# Nanobody variants against a JAB domain-containing protein

Target, a JAB domain-containing protein from Sphingomonas: MKLAISSCVIELVQSASKQARPNEACGLLFGTTDRIGRATIAANVAPDPRRHFEIDPAALFVALRAERAGGERLAGYWHSHPSGIARPSATDLAMAAPDGRLWLIEADGELTAWRAPASPGDTFRPVDWVID

Starting nanobody, numbered sequentially along the chain: QWQLVESGGGLVQAGGSLRLSCTASGFTISTAGIAWYRQTAGNEREWVAFIFDDGDAFYAKSVKGRFTISRDNAKNTVYLQMNSLKPEDTAVYYCATSRSGDWGYAGDYYWGQGTPVTVSS

Computed backbone of the complex, before any changes:
């Protein structure tokens, strides 16, 4: 089953990524395993945001608490690569929790989707997706 | 007009304590999350602690067990109690809130002007 991504999510990610240059933009994805219907932008609080991203913990805590209380499911994360390479970087691989969540990566308007590993020793798996 | 004003910073010896205050005006903190950040020269602001509107609190690993964030809604004020201070805690401390509540952009945060803390060895 292919992942469906709302056109609104795509537009938000592309616009926020463009606006953040030369910094990496980042944020959160909401939806189901099979469909992403909403995205938000989180502040990038990495010490060097031109090369790295770190989602502000305040944004993450708010989203996780809302999910626990029965709100929207936090399906994953997104970030941009001003470098122009829409694939997980070495840093992305090193920092990824083995939680199986969705990662959406933007570079120069291109978006790619990936599953974080669910088990130790695995790596990111590419995900085919379509606009919904 | 939303405002946050930090106070309580100063010079303190390593091992000492300070209590910072973050007082809001133009809005009530009773329904707002408040975060503390700190910044050293030449670096971006580092998250330190966060408190939900109901008092639930979270801390950066580097300060957990030493710092305590609390709120007094009647005074429209959030506090950061900093104990067992180390030279590494030297920074300008800022409080912030997200206007939207989703913490999406740092430009959407309301920031105080900061209160400097110097921890001497």
């Amino acid at each position: 089953m292919k992942l469906a991504i709302s056109s609104c999510v795509i537009e938000l990610v592309q616009s926020a990524s463009k606006q953040a240059r030369p910094n990496e933009a980042c944020g959160l994805l909401f939806g189901t395993t099979d469909r992403i219907g909403r995205a938000t932008i989180a502040a990038n609080v990495a010490p060097d945001p031109r090369r790295h991203f770190e989602i502000d913990p305040a944004a993450l805590f708010v989203a996780l608490r809302a999910e626990r209380a029965g709100g929207e499911r936090l399906a994953g994360y997104w970030h941009s690569h001003p470098s122009g390479i829409a694939r997980p970087s070495a840093t992305d691989l090193a920092m990824a929790a083995p939680d199986g969540r969705l990662w959406l990566i933007e570079a120069d308007g291109e978006l790619t989707a990936w599953r974080a590993p669910a088990s130790p020793g695995d790596t990111f798996r590419p995900v085919d997706w379509v606009i919904d | 007009q939303w405002q946050l004003v930090e106070s309580g910073g100063g010079l303190v010896q390593a091992g000492g304590s300070l209590r910072l205050s973050c007082t809001a005006s133009g809005f009530t903190i009773s329904t707002a999350g408040i975060a503390w950040y700190r910044q050293t020269a030449g670096n971006e602001r580092e998250w330190v602690a966060f408190i939900f509107d109901d008092g639930d609190a979270f801390y950066a690993k580097s300060v957990k067990g030493r710092f305590t964030i609390s709120r007094d809604n009647a005074k429209n004020t959030v506090y950061l109690q900093m104990n067992s201070l180390k030279p590494e805690d030297t920074a300008v401390y800022y409080c912030a809130t997200s206007r939207s509540g989703d913490w999406g952009y740092a430009g959407d945060y309301y920031w105080g002007q900061g209160t400097p803390v110097t921890v001497s060895s």

All structures and binding effects described here are computed predictions, not measurements.

## Step 1: Position 50

The binding outlook for phenylalanine 50 to asparagine, in the binder's CDR2, is likely negative relative to the starting design, which remains the baseline. Phe50 rests against target Ala58, whereas the variant has no reliable docked structure. A polar amide probably suits this nonpolar helical surface poorly.

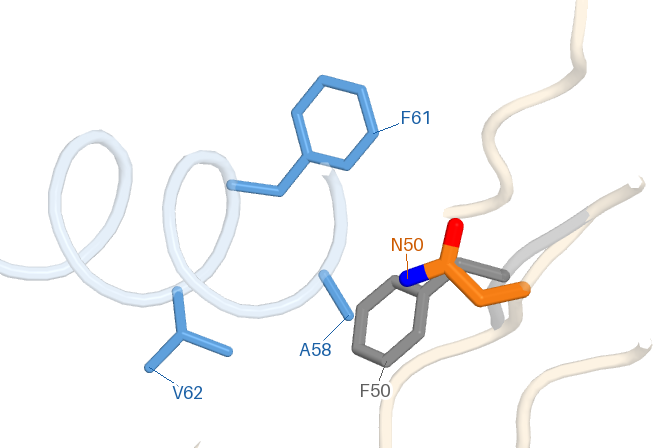
Phenylalanine 50 to asparagine is overlaid on the baseline pose, with the old side chain gray, the new one orange, and target Ala58, Phe61 and Val62 blue. The close-ups each come from a single predicted structure, whose polar contacts are dashed; some don't hold up in repeat predictions, and the text doesn't count them.

## Step 2: Position 101

The glycine 101 to alanine variant, in CDR3, underperforms the baseline in predicted binding. Gly101 only grazes target Val62 and the variant cannot be placed confidently, so the contacts leave the loss unexplained.

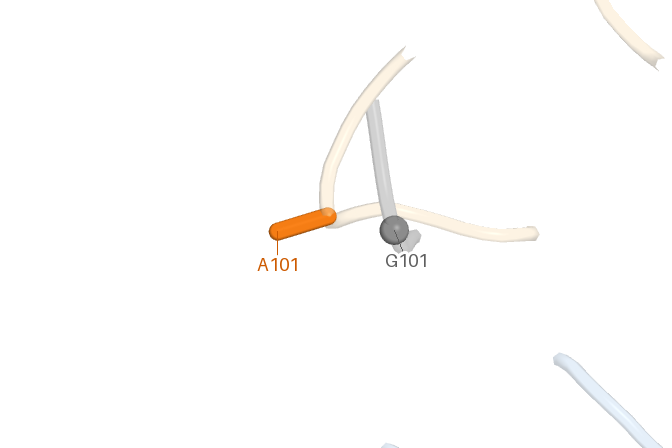
Glycine 101 to alanine is overlaid on the baseline pose, with no target residue close enough to draw.

## Step 3: Position 103

After tryptophan 103 to tyrosine in CDR3, the binder is expected to lose affinity. Trp103 lies against target Ala58 and Ala59. The variant's pose is uncertain, but a smaller ring may cover these alanines less fully.

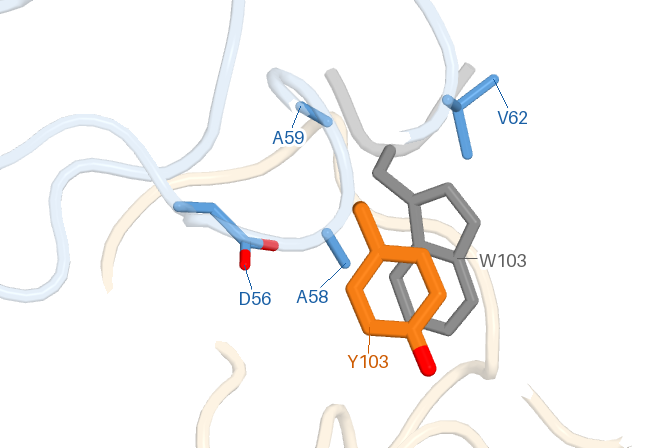
Tryptophan 103 to tyrosine is shown with target Asp56, Ala58, Ala59 and Val62.

## Step 4: Position 58

Relative to the baseline, phenylalanine 58 to isoleucine in CDR2 weakens the predicted interaction. Binder Phe58 packs against target Phe61. No dependable pose emerges for Ile58, whose branched side chain may be a poor substitute for ring-to-ring contact.

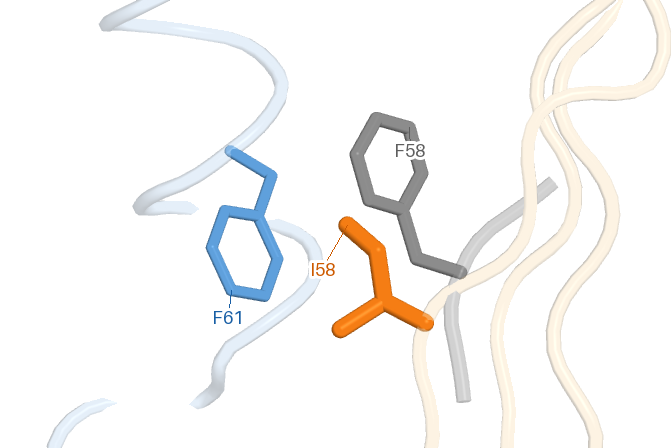
Phenylalanine 58 to isoleucine is shown with target Phe61.

## Step 5: Position 52

Phenylalanine 52 to tyrosine in CDR2 is predicted to destabilize the complex. Phe52 sits against Phe61, Val62 and Arg65 of the target helix. The variant's placement is unresolved; the added hydroxyl may lack room among the current neighboring side chains.

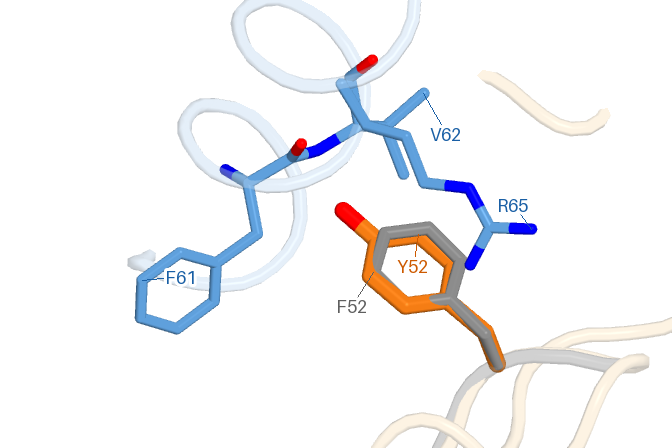
Phenylalanine 52 to tyrosine is overlaid on the baseline pose beside target Phe61, Val62 and Arg65.

## Step 6: Position 56

The aspartate 56 to glutamate variant, in CDR2, is a stronger predicted binder than the baseline. Binder Asp56 scarcely reaches target Arg65, whereas Glu56 forms salt bridges with Arg65 and Arg68, probably because the extra methylene extends the carboxylate's reach. Binder Phe50 also gains contact with target Phe61. Glu56 is carried forward.

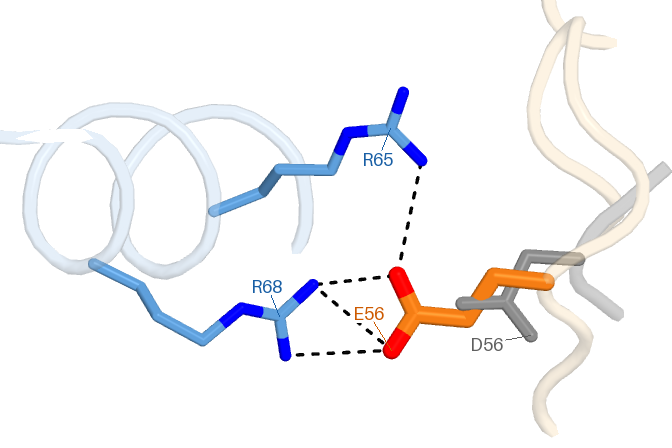
Aspartate 56 to glutamate is shown with target Arg65 and Arg68.

## Step 7: Position 109

For tyrosine 109 to aspartate in CDR3, the predicted binding outlook is strongly negative. Tyr109 hydrogen-bonds to the target's Asp56, and the variant lacks a credible pose. Aspartate probably forfeits that bond while bringing like charges together.

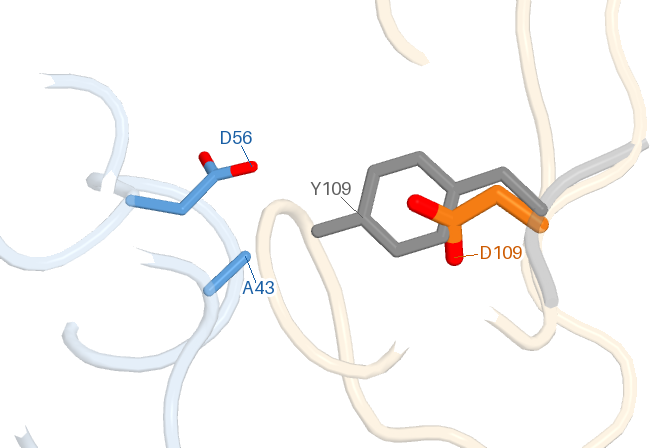
Tyrosine 109 to aspartate is overlaid on the baseline pose beside target Ala43 and Asp56.

## Step 8: Position 52

With Glu56 present, the phenylalanine 52 to tyrosine variant falls far below the baseline in predicted binding. Phe52 still contacts target Phe61, Val62 and Arg65, and the variant again docks ambiguously. The added salt bridges apparently do not help accommodate the hydroxyl.

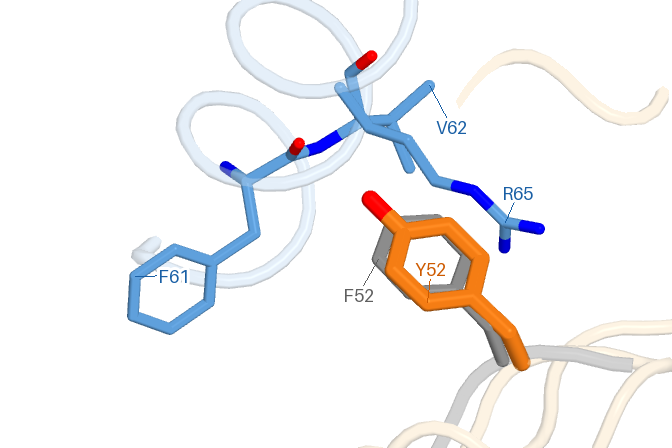
Phenylalanine 52 to tyrosine is shown with target Phe61, Val62 and Arg65.

## Step 9: Positions 54 and 105

After aspartate 54 to lysine in CDR2 and tyrosine 105 to proline in CDR3, a large affinity loss is expected. Asp54 forms a salt bridge with target Arg65, and Tyr105 leans on target Ile41. Lysine could repel the arginine and proline could distort the loop, but the pose is uncertain and neither effect is isolated.

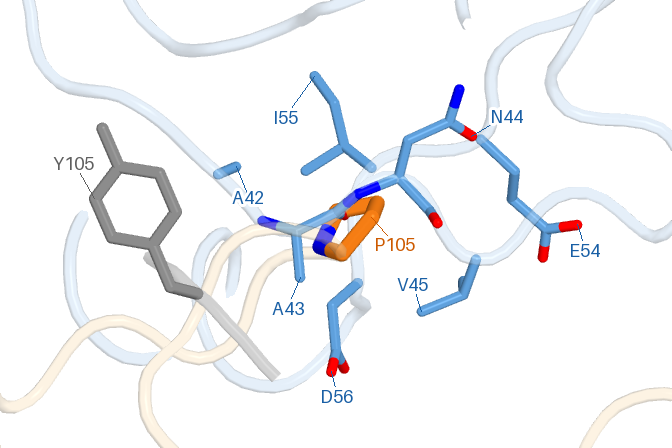
Tyrosine 105 to proline is overlaid on the baseline pose near target residues including Ala42, Ala43 and Asp56.

## Step 10: Position 58

Relative to the Glu56 baseline, phenylalanine 58 to isoleucine makes the modelled interaction much weaker. Packing against target Phe61 again gives way to an unreliable pose, supporting a preference for an aromatic partner.

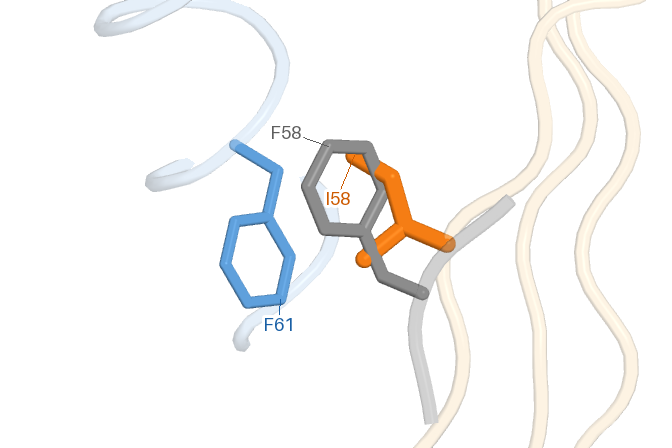
Phenylalanine 58 to isoleucine appears beside target Phe61.

## Step 11: Position 101

Glycine 101 to proline is predicted to stabilize the complex. Like glycine, Pro101 only brushes target Val62, but contacts shift elsewhere. Binder Phe50 and Trp103 gain packing against Val62, and binder Tyr105 forms a backbone hydrogen bond with target Ile41. Binder Trp103 and Gly104 lose their backbone bonds to target Ala43. Proline's ring may favor a loop shape that alanine does not. Pro101 joins the baseline.

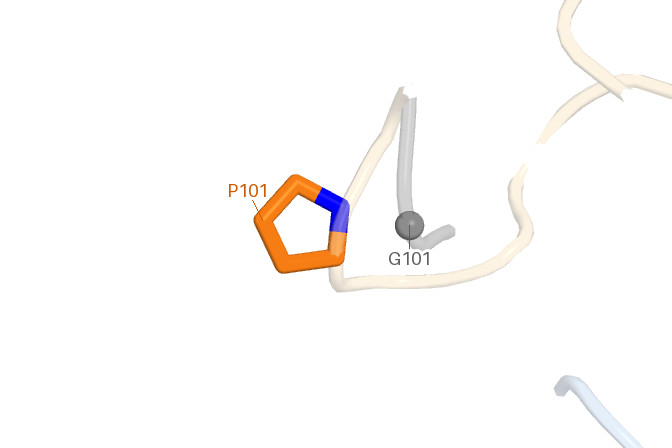
Glycine 101 to proline is shown with no target residue close enough to draw.

## Step 12: Position 52

Set against the Pro101 baseline, the phenylalanine 52 to tyrosine variant is a far weaker predicted binder. No trustworthy arrangement replaces the packing of Phe52 on target Phe61, Val62 and Arg65. The CDR3 change seemingly leaves the hydroxyl's fit unimproved.

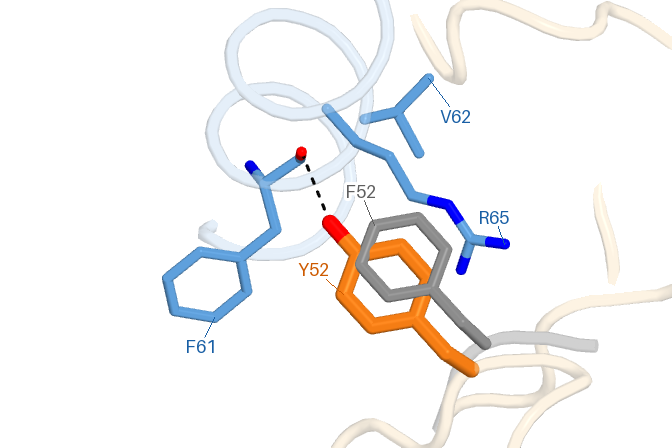
Phenylalanine 52 to tyrosine appears beside target Phe61, Val62 and Arg65.

## Step 13: Positions 52 and 58

For phenylalanine 52 to proline with phenylalanine 58 to leucine, the computed binding outlook is strongly negative. Both original rings contact target Phe61, with Phe52 also meeting Val62 and Arg65. The variant cannot be positioned reliably. Lost aromatic packing and backbone strain from proline are both plausible causes.

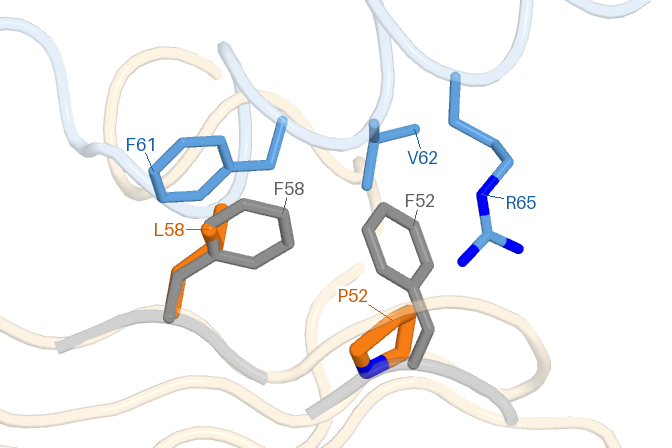
Phenylalanine 52 to proline and phenylalanine 58 to leucine are overlaid on the baseline pose beside target Phe61, Val62 and Arg65.

## Step 14: Positions 104 and 105

The CDR3 variant combining glycine 104 to serine and tyrosine 105 to methionine outperforms the baseline in predicted binding. Gly104 only skims target Ile41 and Ala42, whereas Ser104 packs against Thr40. Met105 keeps the backbone hydrogen bond to target Ile41 and adds packing on Ile41, Ala42 and Ala43, perhaps because its flexible side chain follows the strand closely. Both mutations are retained, their separate contributions unknown.

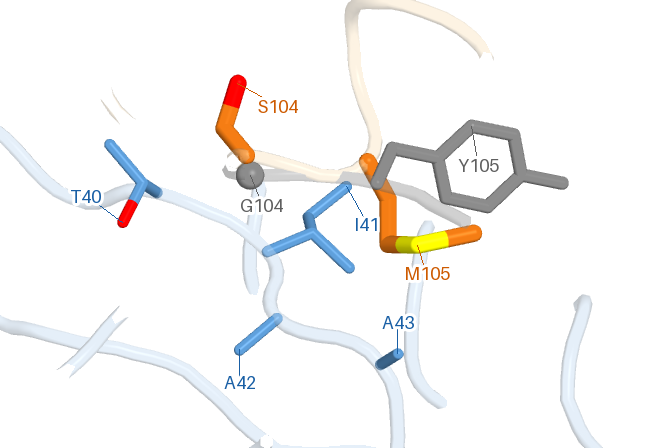
Glycine 104 to serine and tyrosine 105 to methionine are shown with target Thr40, Ile41, Ala42 and Ala43.

## Step 15: Positions 54 and 58

After aspartate 54 to alanine and phenylalanine 58 to leucine, predicted affinity drops sharply. Alanine cannot keep the salt bridge to target Arg65, and leucine offers target Phe61 no ring. The variant has no convincing pose, and either mutation could be responsible.

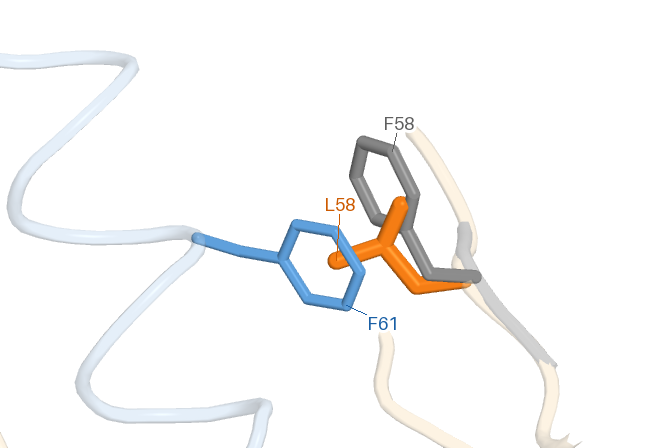
Phenylalanine 58 to leucine is overlaid on the baseline pose beside target Phe61.

## Step 16: Positions 50 and 52

Relative to the baseline, phenylalanine 50 to valine with phenylalanine 52 to tyrosine strengthens the predicted interaction. Phe50 contacts target Ala58, Phe61 and Val62, while Val50 hardly reaches Ala58. Tyr52 preserves the packing on target Phe61, Val62 and Arg65 and adds hydrogen bonds to the backbone of Ala58 and Val62. Binder Glu56 also regains the salt bridge to target Arg68 seen in step 6.

Tyr52 is unfavorable in every step that keeps Phe50, so the smaller valine plausibly makes room for its hydroxyl. Valine is not tested alone, however, and Ser104 and Met105 are also new since those steps. Val50 and Tyr52 enter the baseline.

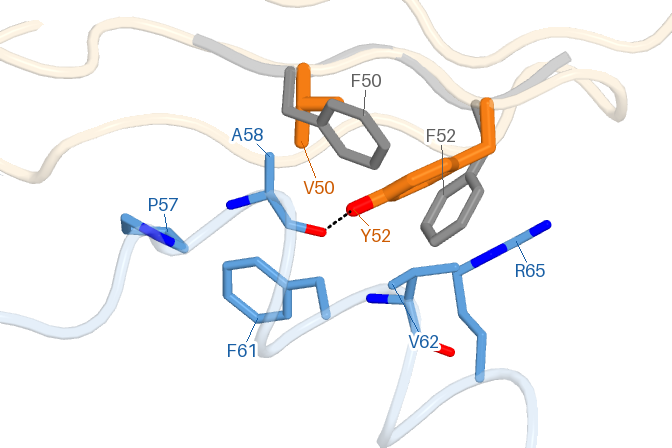
Phenylalanine 50 to valine and phenylalanine 52 to tyrosine are shown with target Pro57, Ala58, Phe61, Val62 and Arg65.

## Step 17: Positions 50 and 104

Valine 50 to serine with serine 104 to arginine is predicted to destabilize the complex greatly. Val50 lightly touches target Ala58 and Ser104 meets target Thr40, while the variant's contacts are undetermined. Serine may be too polar at position 50, or arginine too bulky at 104. Neither mutation is kept.

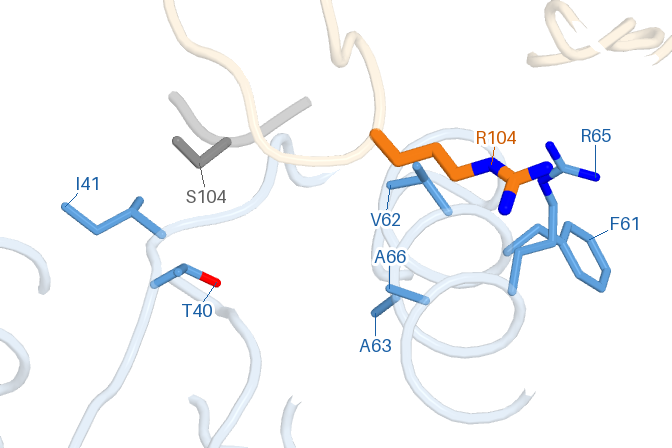
Serine 104 to arginine is overlaid on the baseline pose near target residues including Thr40, Ile41, Val62 and Arg65.

## Final design and target preferences

The best design is that of step 16, whose predicted binding far exceeds that of the start. It carries Val50, Tyr52, Glu56, Pro101, Ser104 and Met105.

Final sequence: QWQLVESGGGLVQAGGSLRLSCTASGFTISTAGIAWYRQTAGNEREWVAVIYDDGEAFYAKSVKGRFTISRDNAKNTVYLQMNSLKPEDTAVYYCATSRSPDWSMAGDYYWGQGTPVTVSS

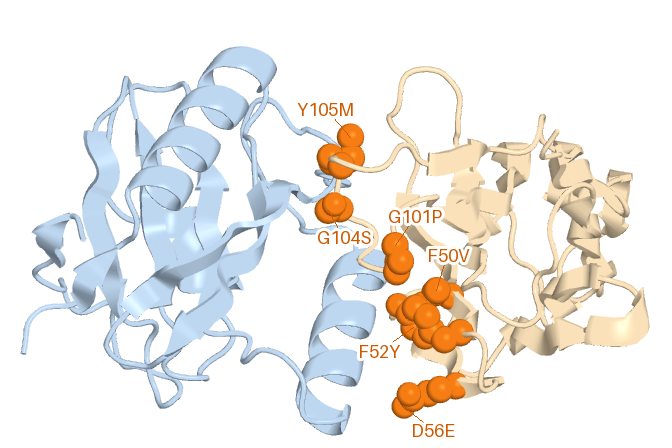
The final complex is shown with the target pale blue, the binder pale orange, and side chains that differ from the start as orange spheres.

The predictions favor aromatic coverage of the target helix from Pro57 to Arg65, supplied by binder Trp47, Tyr52, Phe58 and Trp103. Tyrosine at 52 is favored only in a design with the smaller, nonpolar Val50. Acidic side chains at binder positions 53, 54 and 56 pair with target Arg65, and glutamate at 56 also reaches Arg68. Binder Tyr37 and Tyr109 supply hydrogen bonds to target Asp56. In CDR3, the preferred combination is Pro101 with a small Ser104 and a flexible, nonpolar Met105, the latter pair lying along target Thr40 to Ala43.

The predictions disfavor asparagine at binder position 50, Tyr52 beside Phe50, an aliphatic residue at 58, alanine at 101, a smaller ring at 103 and aspartate at 109. Removing the charge at 54, or introducing serine at 50, proline at 52 or 105, or arginine at 104, also appears unfavorable, though that evidence comes only from paired mutations.